Side-chain preferences of a minibinder against an abasic site processing protein

The target, an abasic site processing protein from Paracoccaceae or possibly one domain of it, has the sequence: MPGRIFLDQDGAALADHFGVAPADTPTGVDLAPDEELALVLPGKLITARWGMIPKGAVNARGRPVMEKLVNIRSETLHEKTAFAKIQHNRAVLPASGWYEWTGKTGRKTRWRISAPDQPLLAFAAIYDVWHMPGGRELVSFATLTCEPNADVRDIHHRMPVLLDDPAAWLAGEARPMRPAPDGTLTVEKSEL

The starting design, a helical minibinder of 63 residues, has the sequence: MDIKDLMKEKGVKSPQLLWVIKEYLRLELREEGIAEPTEEEFIRKFEEILQDPEFRRMLGLPQ

Folding the sequences together gives this model.
């Protein structure tokens, strides 16, 4: 489950990589939920809030969802009524890599996860839009997760869905929501 | 008192609305050149938008 990413590619580099119009987007060594991050939509690059605020979503008891969503399990996305209207709002969260923690409270080890052969990872995401007065749109998103591959499974029981063809995902093509192939990720102890 | 406490005091009950309205205020303040708003700046902006009937309807407040 990613809850922190790093991104060292600016909006011009992202736009070039994904074939979309450029925009100014943030970079950083420690990007977190509730922040505005770079997000790729079909045909454009925007900034959007990591932590989806699903419009009108209700829980199983029929009450408003009380928590924002950072990650959604890809295995159950199509089964949940809360996502029925937005499950096709496809986006990509670009990242150079992400962090995971192991250990006990007060003695956590941080692990930095990246792909040595890929300077940029494409996390599958879905988004929702709140239409505010005066025509302003507030976009928020959640990343999709899956079971971990061998590289990650000793670190965490979930991993982001990493897209091998982000363009096909954004175009609406059915894609397997599977872990990245074993051996494609490097997991390093991080001092920060 | 912070902006979320004020919004609750004014009758905003939905956690989703609390988050969405604060994010809207942040963006409006950024357009005014305020990148890191104080709670007082958030409160000022919120009191301004309460004058807009469209926002009052969104919040479920009397017109």
């Amino acid at each position: 489950m990613p809850g922190r990413i790093f991104l060292d590619q600016d909006g011009a580099a992202l736009a070039d990589h994904f074939g979309v119009a450029p925009a100014d987007t943030p970079t950083g060594v420690d990007l977190a939920p509730d922040e505005e991050l770079a997000l790729v939509l079909p045909g454009k690059l925007i900034t959007a809030r990591w932590g989806m605020i699903p419009k009108g979503a209700v829980n199983a008891r029929g009450r408003p969802v009380m928590e924002k969503l950072v990650n959604i399990r890809s295995e159950t996305l199509h089964e949940k009524t809360a996502f029925a209207k937005i499950q096709h709002n496809r986006a990509v969260l670009p990242a150079s890599g992400w962090y995971e923690w192991t250990g006990k409270t007060g003695r956590k080890t941080r692990w930095r996860i990246s792909a040595p052969d890929q300077p940029l990872l494409a996390f599958a995401a879905i988004y929702d839009v709140w239409h505010m007065p005066g025509g302003r749109e507030l976009v928020s998103f959640a990343t999709l997760t899956c079971e971990p591959n061998a590289d990650v499974r000793d670190i965490h029981h979930r991993m982001p869905v990493l897209l091998d063809d982000p363009a096909a995902w954004l175009a609406g093509e059915a894609r397997p929501m599977r872990p990245a192939p074993d051996g494609t990720l490097t997991v390093e102890k991080s001092e920060l | 008192m912070d902006i979320k406490d004020l919004m609750k005091e004014k009758g905003v009950k939905s956690p989703q609305l609390l988050w969405v309205i604060k994010e809207y205020l942040r963006l409006e303040l950024r357009e005014e050149g305020i990148a890191e708003p104080t709670e007082e700046e958030f409160i000022r902006k919120f009191e301004e938008i309460l004058q807009d009937p469209e926002f009052r309807r969104m919040l479920g407040l009397p017109q």

The site spans several strands of the target and their adjoining loops. Target residues Ile53, Trp130, Met132, Pro133 and Leu138 offer nonpolar surface, while Glu36, Arg49, Glu67 and Arg136 supply charge. The starting binder meets them mainly through helix 2, where Gln16, Trp19, Val20, Tyr24 and Leu27 lie against the site and Glu23, Glu28 and Glu31 pair with its arginines. Helix 4 covers target Pro133.

Every structure and binding effect described here is computed, not measured. Each candidate is made from, and compared with, the best design so far, called the incumbent.

Relative to the starting design, V20S is predicted to make a poorer binder. Binder Val20, in helix 2, sits among target Ile53, Trp130 and Met132, and with serine there the binder cannot be placed reliably. A small hydroxyl side chain probably suits this nonpolar patch badly, since it gives up water and fills little space. The starting design remains the incumbent.

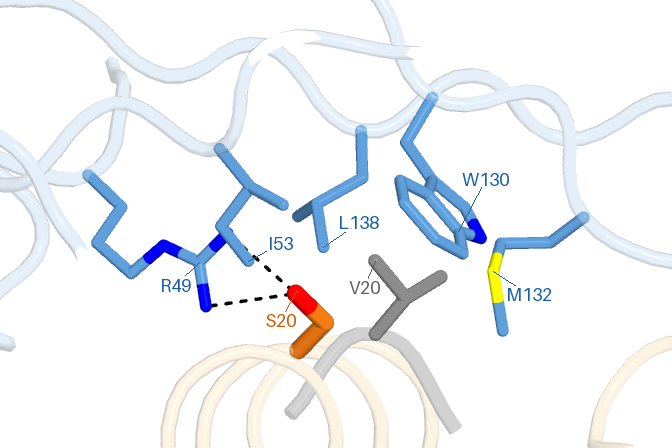
V20S beside target Ile53, Trp130 and Met132, with the old side chain in gray, the new one in orange and target residues in blue. The close-ups each come from a single predicted structure, whose polar contacts are dashed; the description keeps to bonds found in a majority of the models.

M58F can be read as an upgrade to predicted binding. Binder Met58, in helix 4, rests on target Met132 and Pro133, and phenylalanine keeps both partners while also reaching Trp130. A broad, rigid ring plausibly covers this surface better than a flexible thioether does. This candidate becomes the incumbent.

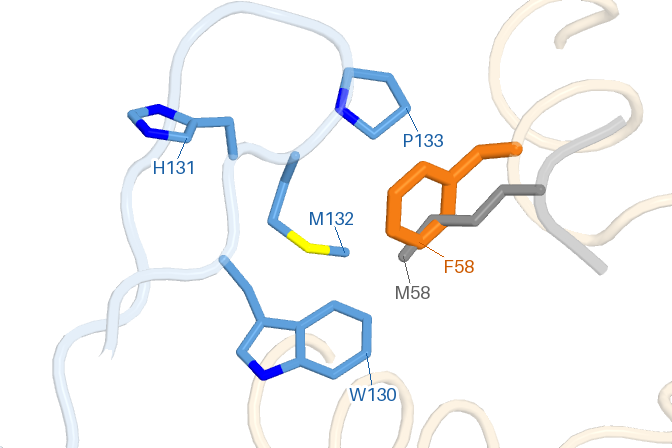
M58F with target Trp130, His131, Met132 and Pro133.

The likely effect of W19E+L27V, both in helix 2, is that modelled binding gets stronger. Binder Trp19 lies against target Ile53 and Lys68, whereas glutamate contacts Ile53 and Glu67, despite sharing the latter's charge. Binder Leu27 meets target Glu36 in the incumbent, and valine settles instead on Arg136 and Leu138. Binder Tyr24 also gains target Leu138, while binder Pro15 leaves target Met66. Better packing around the target leucine may outweigh the repulsion, but neither mutation can be credited alone. Both are carried forward.

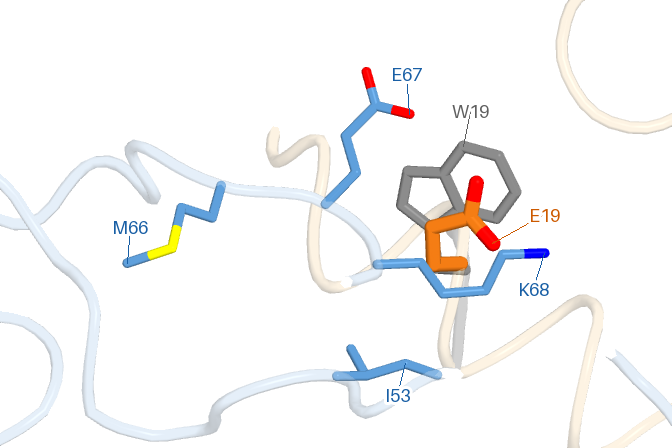
W19E with target Ile53, Met66, Glu67 and Lys68.

Against the incumbent, Q16V+R30Q yields a far poorer predicted binder. Binder Gln16 leans on target Trp130 and hydrogen-bonds to the backbone of target Pro54, while binder Arg30 only grazes target Glu36. The candidate has no dependable placement. Valine is shorter than glutamine and lacks its amide, which makes Q16V the more natural suspect, although the pair cannot be separated. Neither mutation is kept.

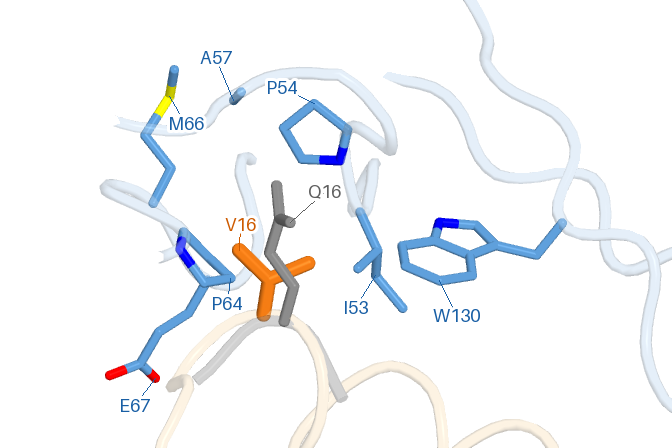
Q16V, laid onto the earlier design's pose, with target Ile53, Pro54, Ala57 and Trp130.

R30W+E31D amounts to a downgrade in computed binding. Tryptophan at binder position 30 finds no lasting partner in place of arginine's marginal contact with target Glu36. Binder Asp31 preserves the glutamate's salt bridge to target Arg136, but binder Tyr24 loses target Leu138. That loss, or a less comfortable reach for the shorter acid, may account for the decline. The incumbent stands.

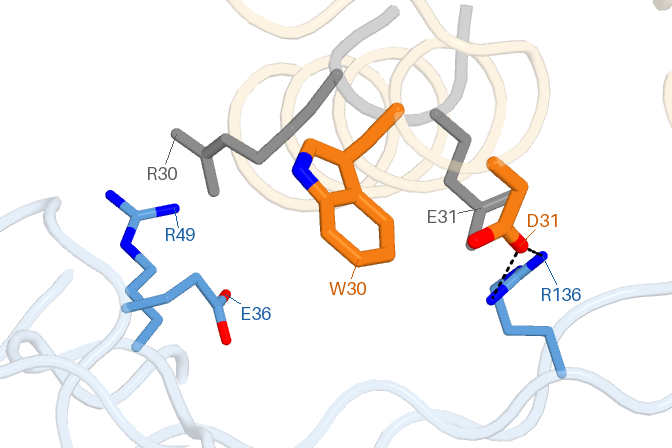
R30W+E31D with target Glu36, Arg49 and Arg136.

With Q16W+Y24V, binding is expected to get much weaker. The binder docks differently. Its Trp16 lies among target Arg49, Ile53, Trp130, Leu138, Val139 and Ser140, bonding to the backbone of Val139 where glutamine bonds to that of Pro54. Binder position 24 moves from target Met132, Arg136 and Leu138 to Arg63 and Pro64. Adding bulk at one position while removing it at another seemingly spoils the original fit, and a well-surrounded tryptophan does not compensate. The candidate is set aside.

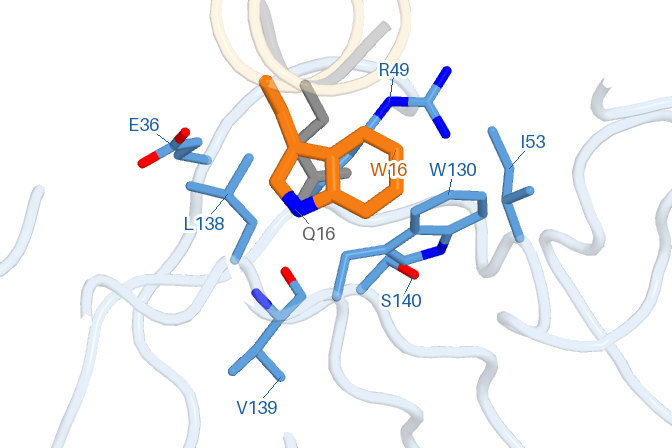
Q16W, with the old binder laid onto the new pose, among target Arg49, Ile53, Trp130, Leu138 and Val139.

Compared with the incumbent, I21N makes a far poorer binder in the prediction. Binder Ile21, in helix 2, only brushes target Met132, yet the asparagine variant cannot be positioned with confidence. The contacts do not explain so large an effect. Isoleucine may support the binder's own fold, and it is retained.

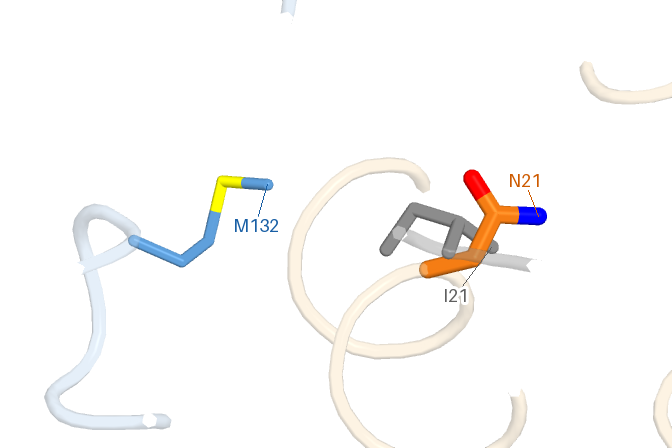
I21N with target Met132.

E19Y+V20A represents a large downgrade to predicted binding. Binder Tyr19 still meets target Ile53 and Glu67, now without charge repulsion, and binder Ala20 still meets target Ile53 and Trp130. Elsewhere, binder Tyr24 parts from target Leu138. Alanine may underfill the space that valine occupies, which would agree with the serine result, but the bulky tyrosine could also contribute. Both mutations are dropped.

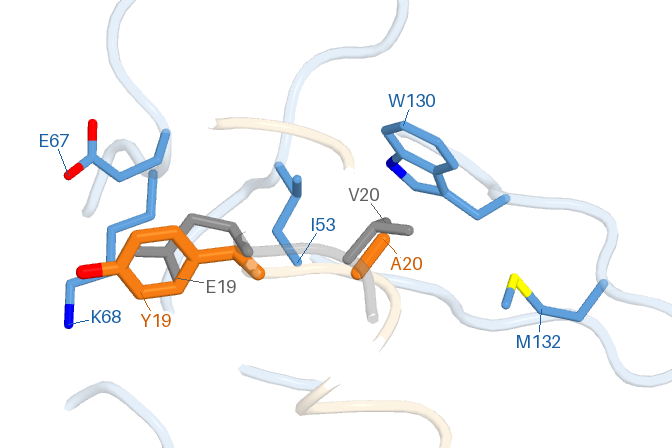
E19Y+V20A with target Ile53, Glu67, Trp130 and Met132.

The expected effect of E19G is weaker binding. Binder Glu19 presses against target Ile53 and Glu67, whereas glycine makes only glancing contact with these and with Arg49. A new salt bridge from binder Lys4 to target Glu67 does not make up the difference. Lost packing and glycine's low helix propensity probably cost more than relief from repulsion returns, and glutamate stays.

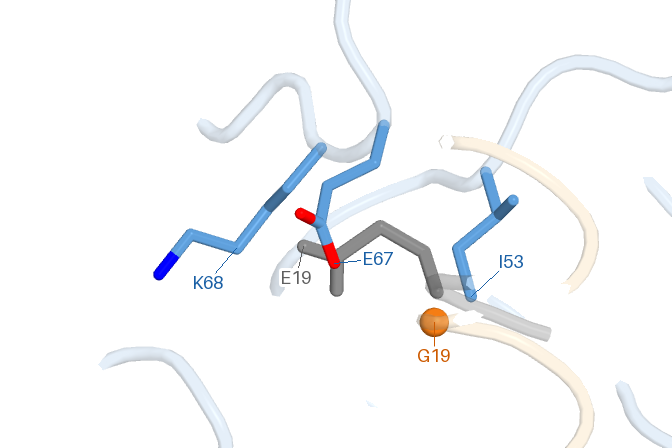
E19G with target Ile53, Glu67 and Lys68.

Relative to the incumbent, K4H+V27D gives a far poorer modelled binder. Binder Lys4, in helix 1, has no persistent target partner, while binder Val27 rests on target Arg136 and Leu138. No trustworthy arrangement emerges for the candidate. Burying a carboxylate against leucine is a plausible cause, even with an arginine nearby, though K4H cannot be excluded. The incumbent is unchanged.

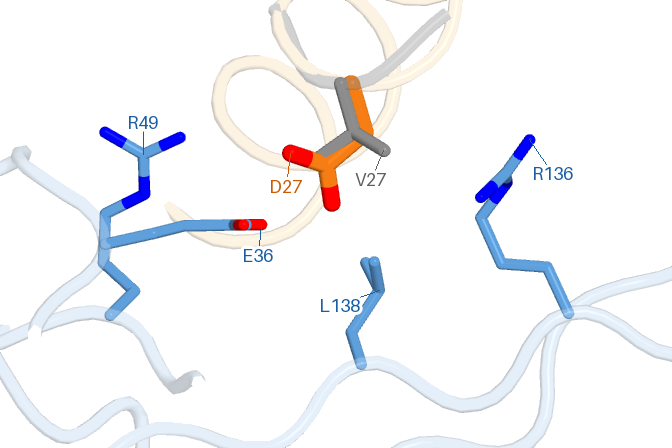
V27D, laid onto the earlier design's pose, with target Glu36, Arg49, Arg136 and Leu138.

E23K can be regarded as a downgrade to computed binding. Binder Glu23, in helix 2, forms a salt bridge with target Arg49 and touches Leu138, although it lies near the like-charged target Glu36. Lysine holds no stable contact, the binder shifts, and its Leu17 comes away from target Trp130. Repulsion from the target arginine may outweigh any attraction to the neighbouring acid. The mutation is not adopted.

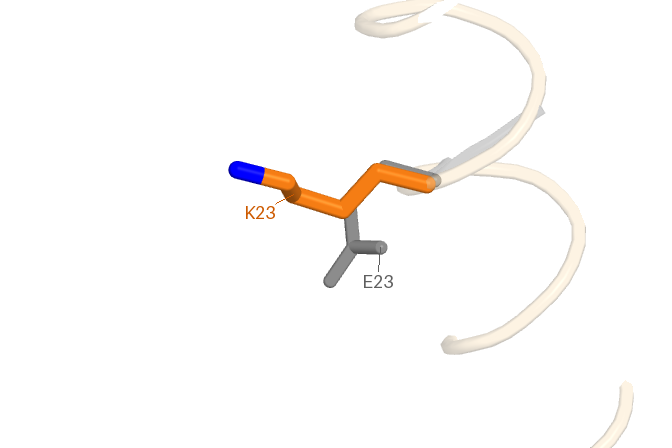
E23K, with the old binder laid onto the new pose and no target residue near enough to be drawn.

Under F58H, predicted binding gets much weaker. Binder Phe58 covers target Trp130, Met132 and Pro133, and with histidine the binder's position becomes uncertain. Because methionine and phenylalanine both support docking here, the patch appears to need nonpolar bulk, which a smaller, more polar ring supplies poorly. Phenylalanine remains.

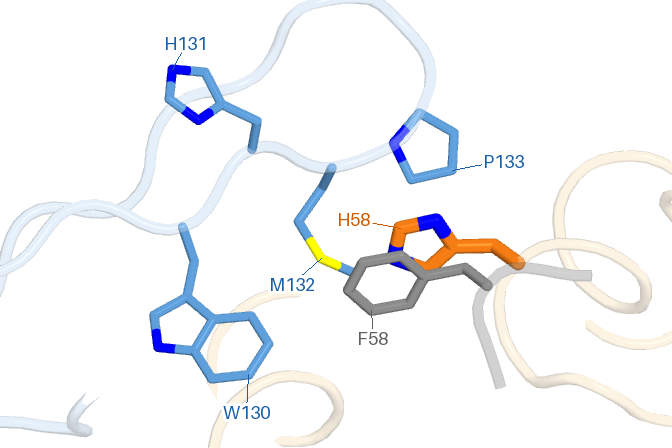
F58H with target Trp130, His131, Met132 and Pro133.

Set against the incumbent, E23Y is predicted to make a far better binder. Binder position 23 gives up its salt bridge to target Arg49 but also escapes repulsion from target Glu36. The tyrosine fits against both residues and against target Leu138 and Val139, and it hydrogen-bonds to the target backbone at Arg49 and Val139. Its ring probably fills space while delivering the hydroxyl to main-chain groups that neither glutamate nor lysine engages. In this design, binder Glu19 pairs with target Arg49 and binder Arg30 with target Glu36. The candidate becomes the incumbent.

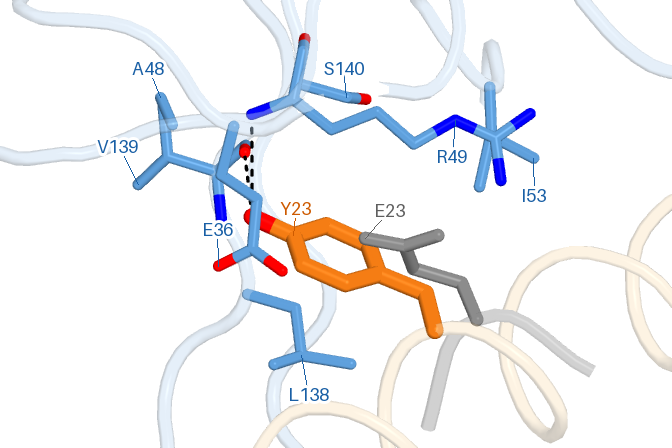
E23Y with target Glu36, Arg49, Leu138 and Val139.

Y24F is best seen as a neutral mutation for predicted binding. Phenylalanine at binder position 24 contacts target Met132, Arg136 and Leu138 just as tyrosine does, suggesting that here the ring matters more than the hydroxyl. Binder Gln16 loses its hydrogen bond to target Pro54 without evident cost. The incumbent keeps its tyrosine.

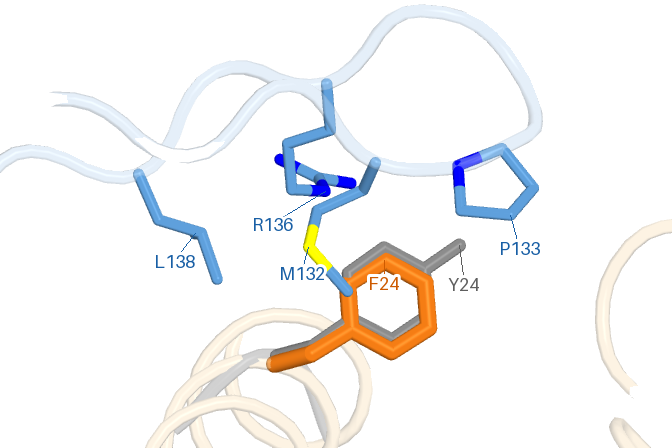
Y24F with target Met132, Pro133, Arg136 and Leu138.

The likely effect of E54D is that computed binding gets neither stronger nor weaker. Binder Glu54, in helix 4, lies against target Pro133, which the shorter aspartate scarcely reaches. The bond from binder Gln16 to target Pro54 again disappears, so neither contact seems decisive. The mutation is not carried forward.

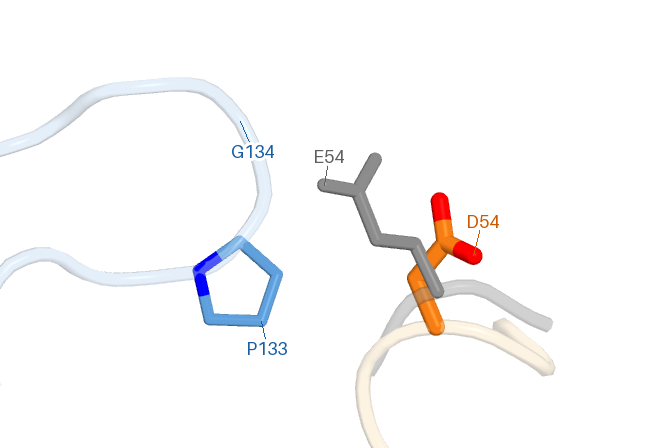
E54D with target Pro133 and Gly134.

Relative to the incumbent, E19W+Y23E, which restores two starting residues, makes a far poorer predicted binder. Binder Trp19 keeps target Ile53 but loses Glu67 and the salt bridge to Arg49. Binder Glu23 takes over that bridge while forfeiting the tyrosine's backbone bonds and wider packing. Binder Arg30 also separates from target Glu36, and regained contacts, such as binder Val20 on target Met132, do not compensate. Given the effect of E23Y alone, removing the tyrosine probably explains much of the decline. The incumbent holds.

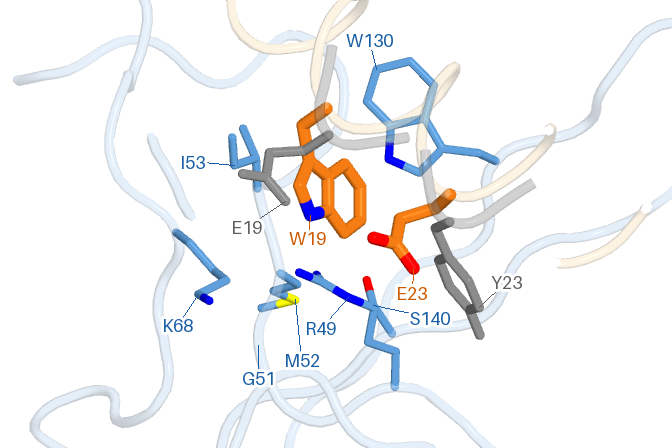
E19W+Y23E with target Arg49, Ile53, Lys68 and Trp130.

The best design overall carries W19E+E23Y+L27V+M58F. Its interface is modelled with confidence, and it is predicted to bind far better than the starting design.

Its sequence is: MDIKDLMKEKGVKSPQLLEVIKYYLRVELREEGIAEPTEEEFIRKFEEILQDPEFRRFLGLPQ

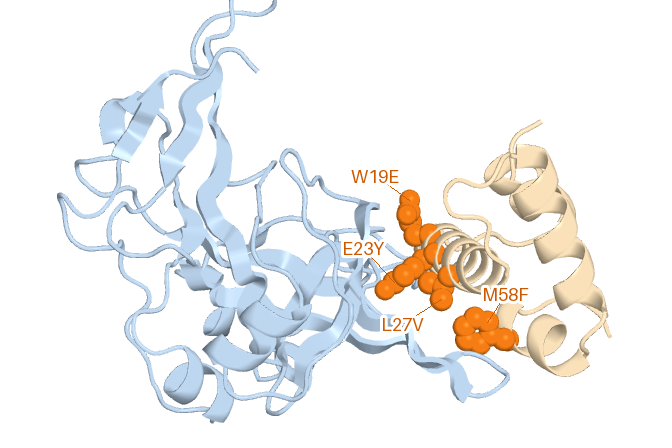
The whole final complex, with the target in pale blue, the binder in pale orange and side chains that differ from the start as orange spheres.

The predictions favor a binder that covers the target's nonpolar surface with helix 2 and extends that cover with helix 4. The clearest preferences, each isolated by single mutations, are for tyrosine at binder position 23, reaching the target backbone at Arg49 and Val139, and phenylalanine at position 58, over target Trp130, Met132 and Pro133. They also favor valine at binder position 20 against target Ile53 and Trp130, isoleucine at 21, and an aromatic ring at 24, with or without a hydroxyl. Support for binder Gln16 and Val27 is less direct, coming only from paired mutations.

Around this core, the favored design matches the target's charges, with binder Glu19 facing target Arg49, binder Glu28 and Glu31 facing target Arg136, and binder Arg30 facing target Glu36. Either acid serves at binder position 54. The predictions disfavor polar replacements at binder positions 20, 21 and 58, glycine at 19, lysine at 23 and, more tentatively, aspartate at 27 or size changes that displace helix 2 from its seat.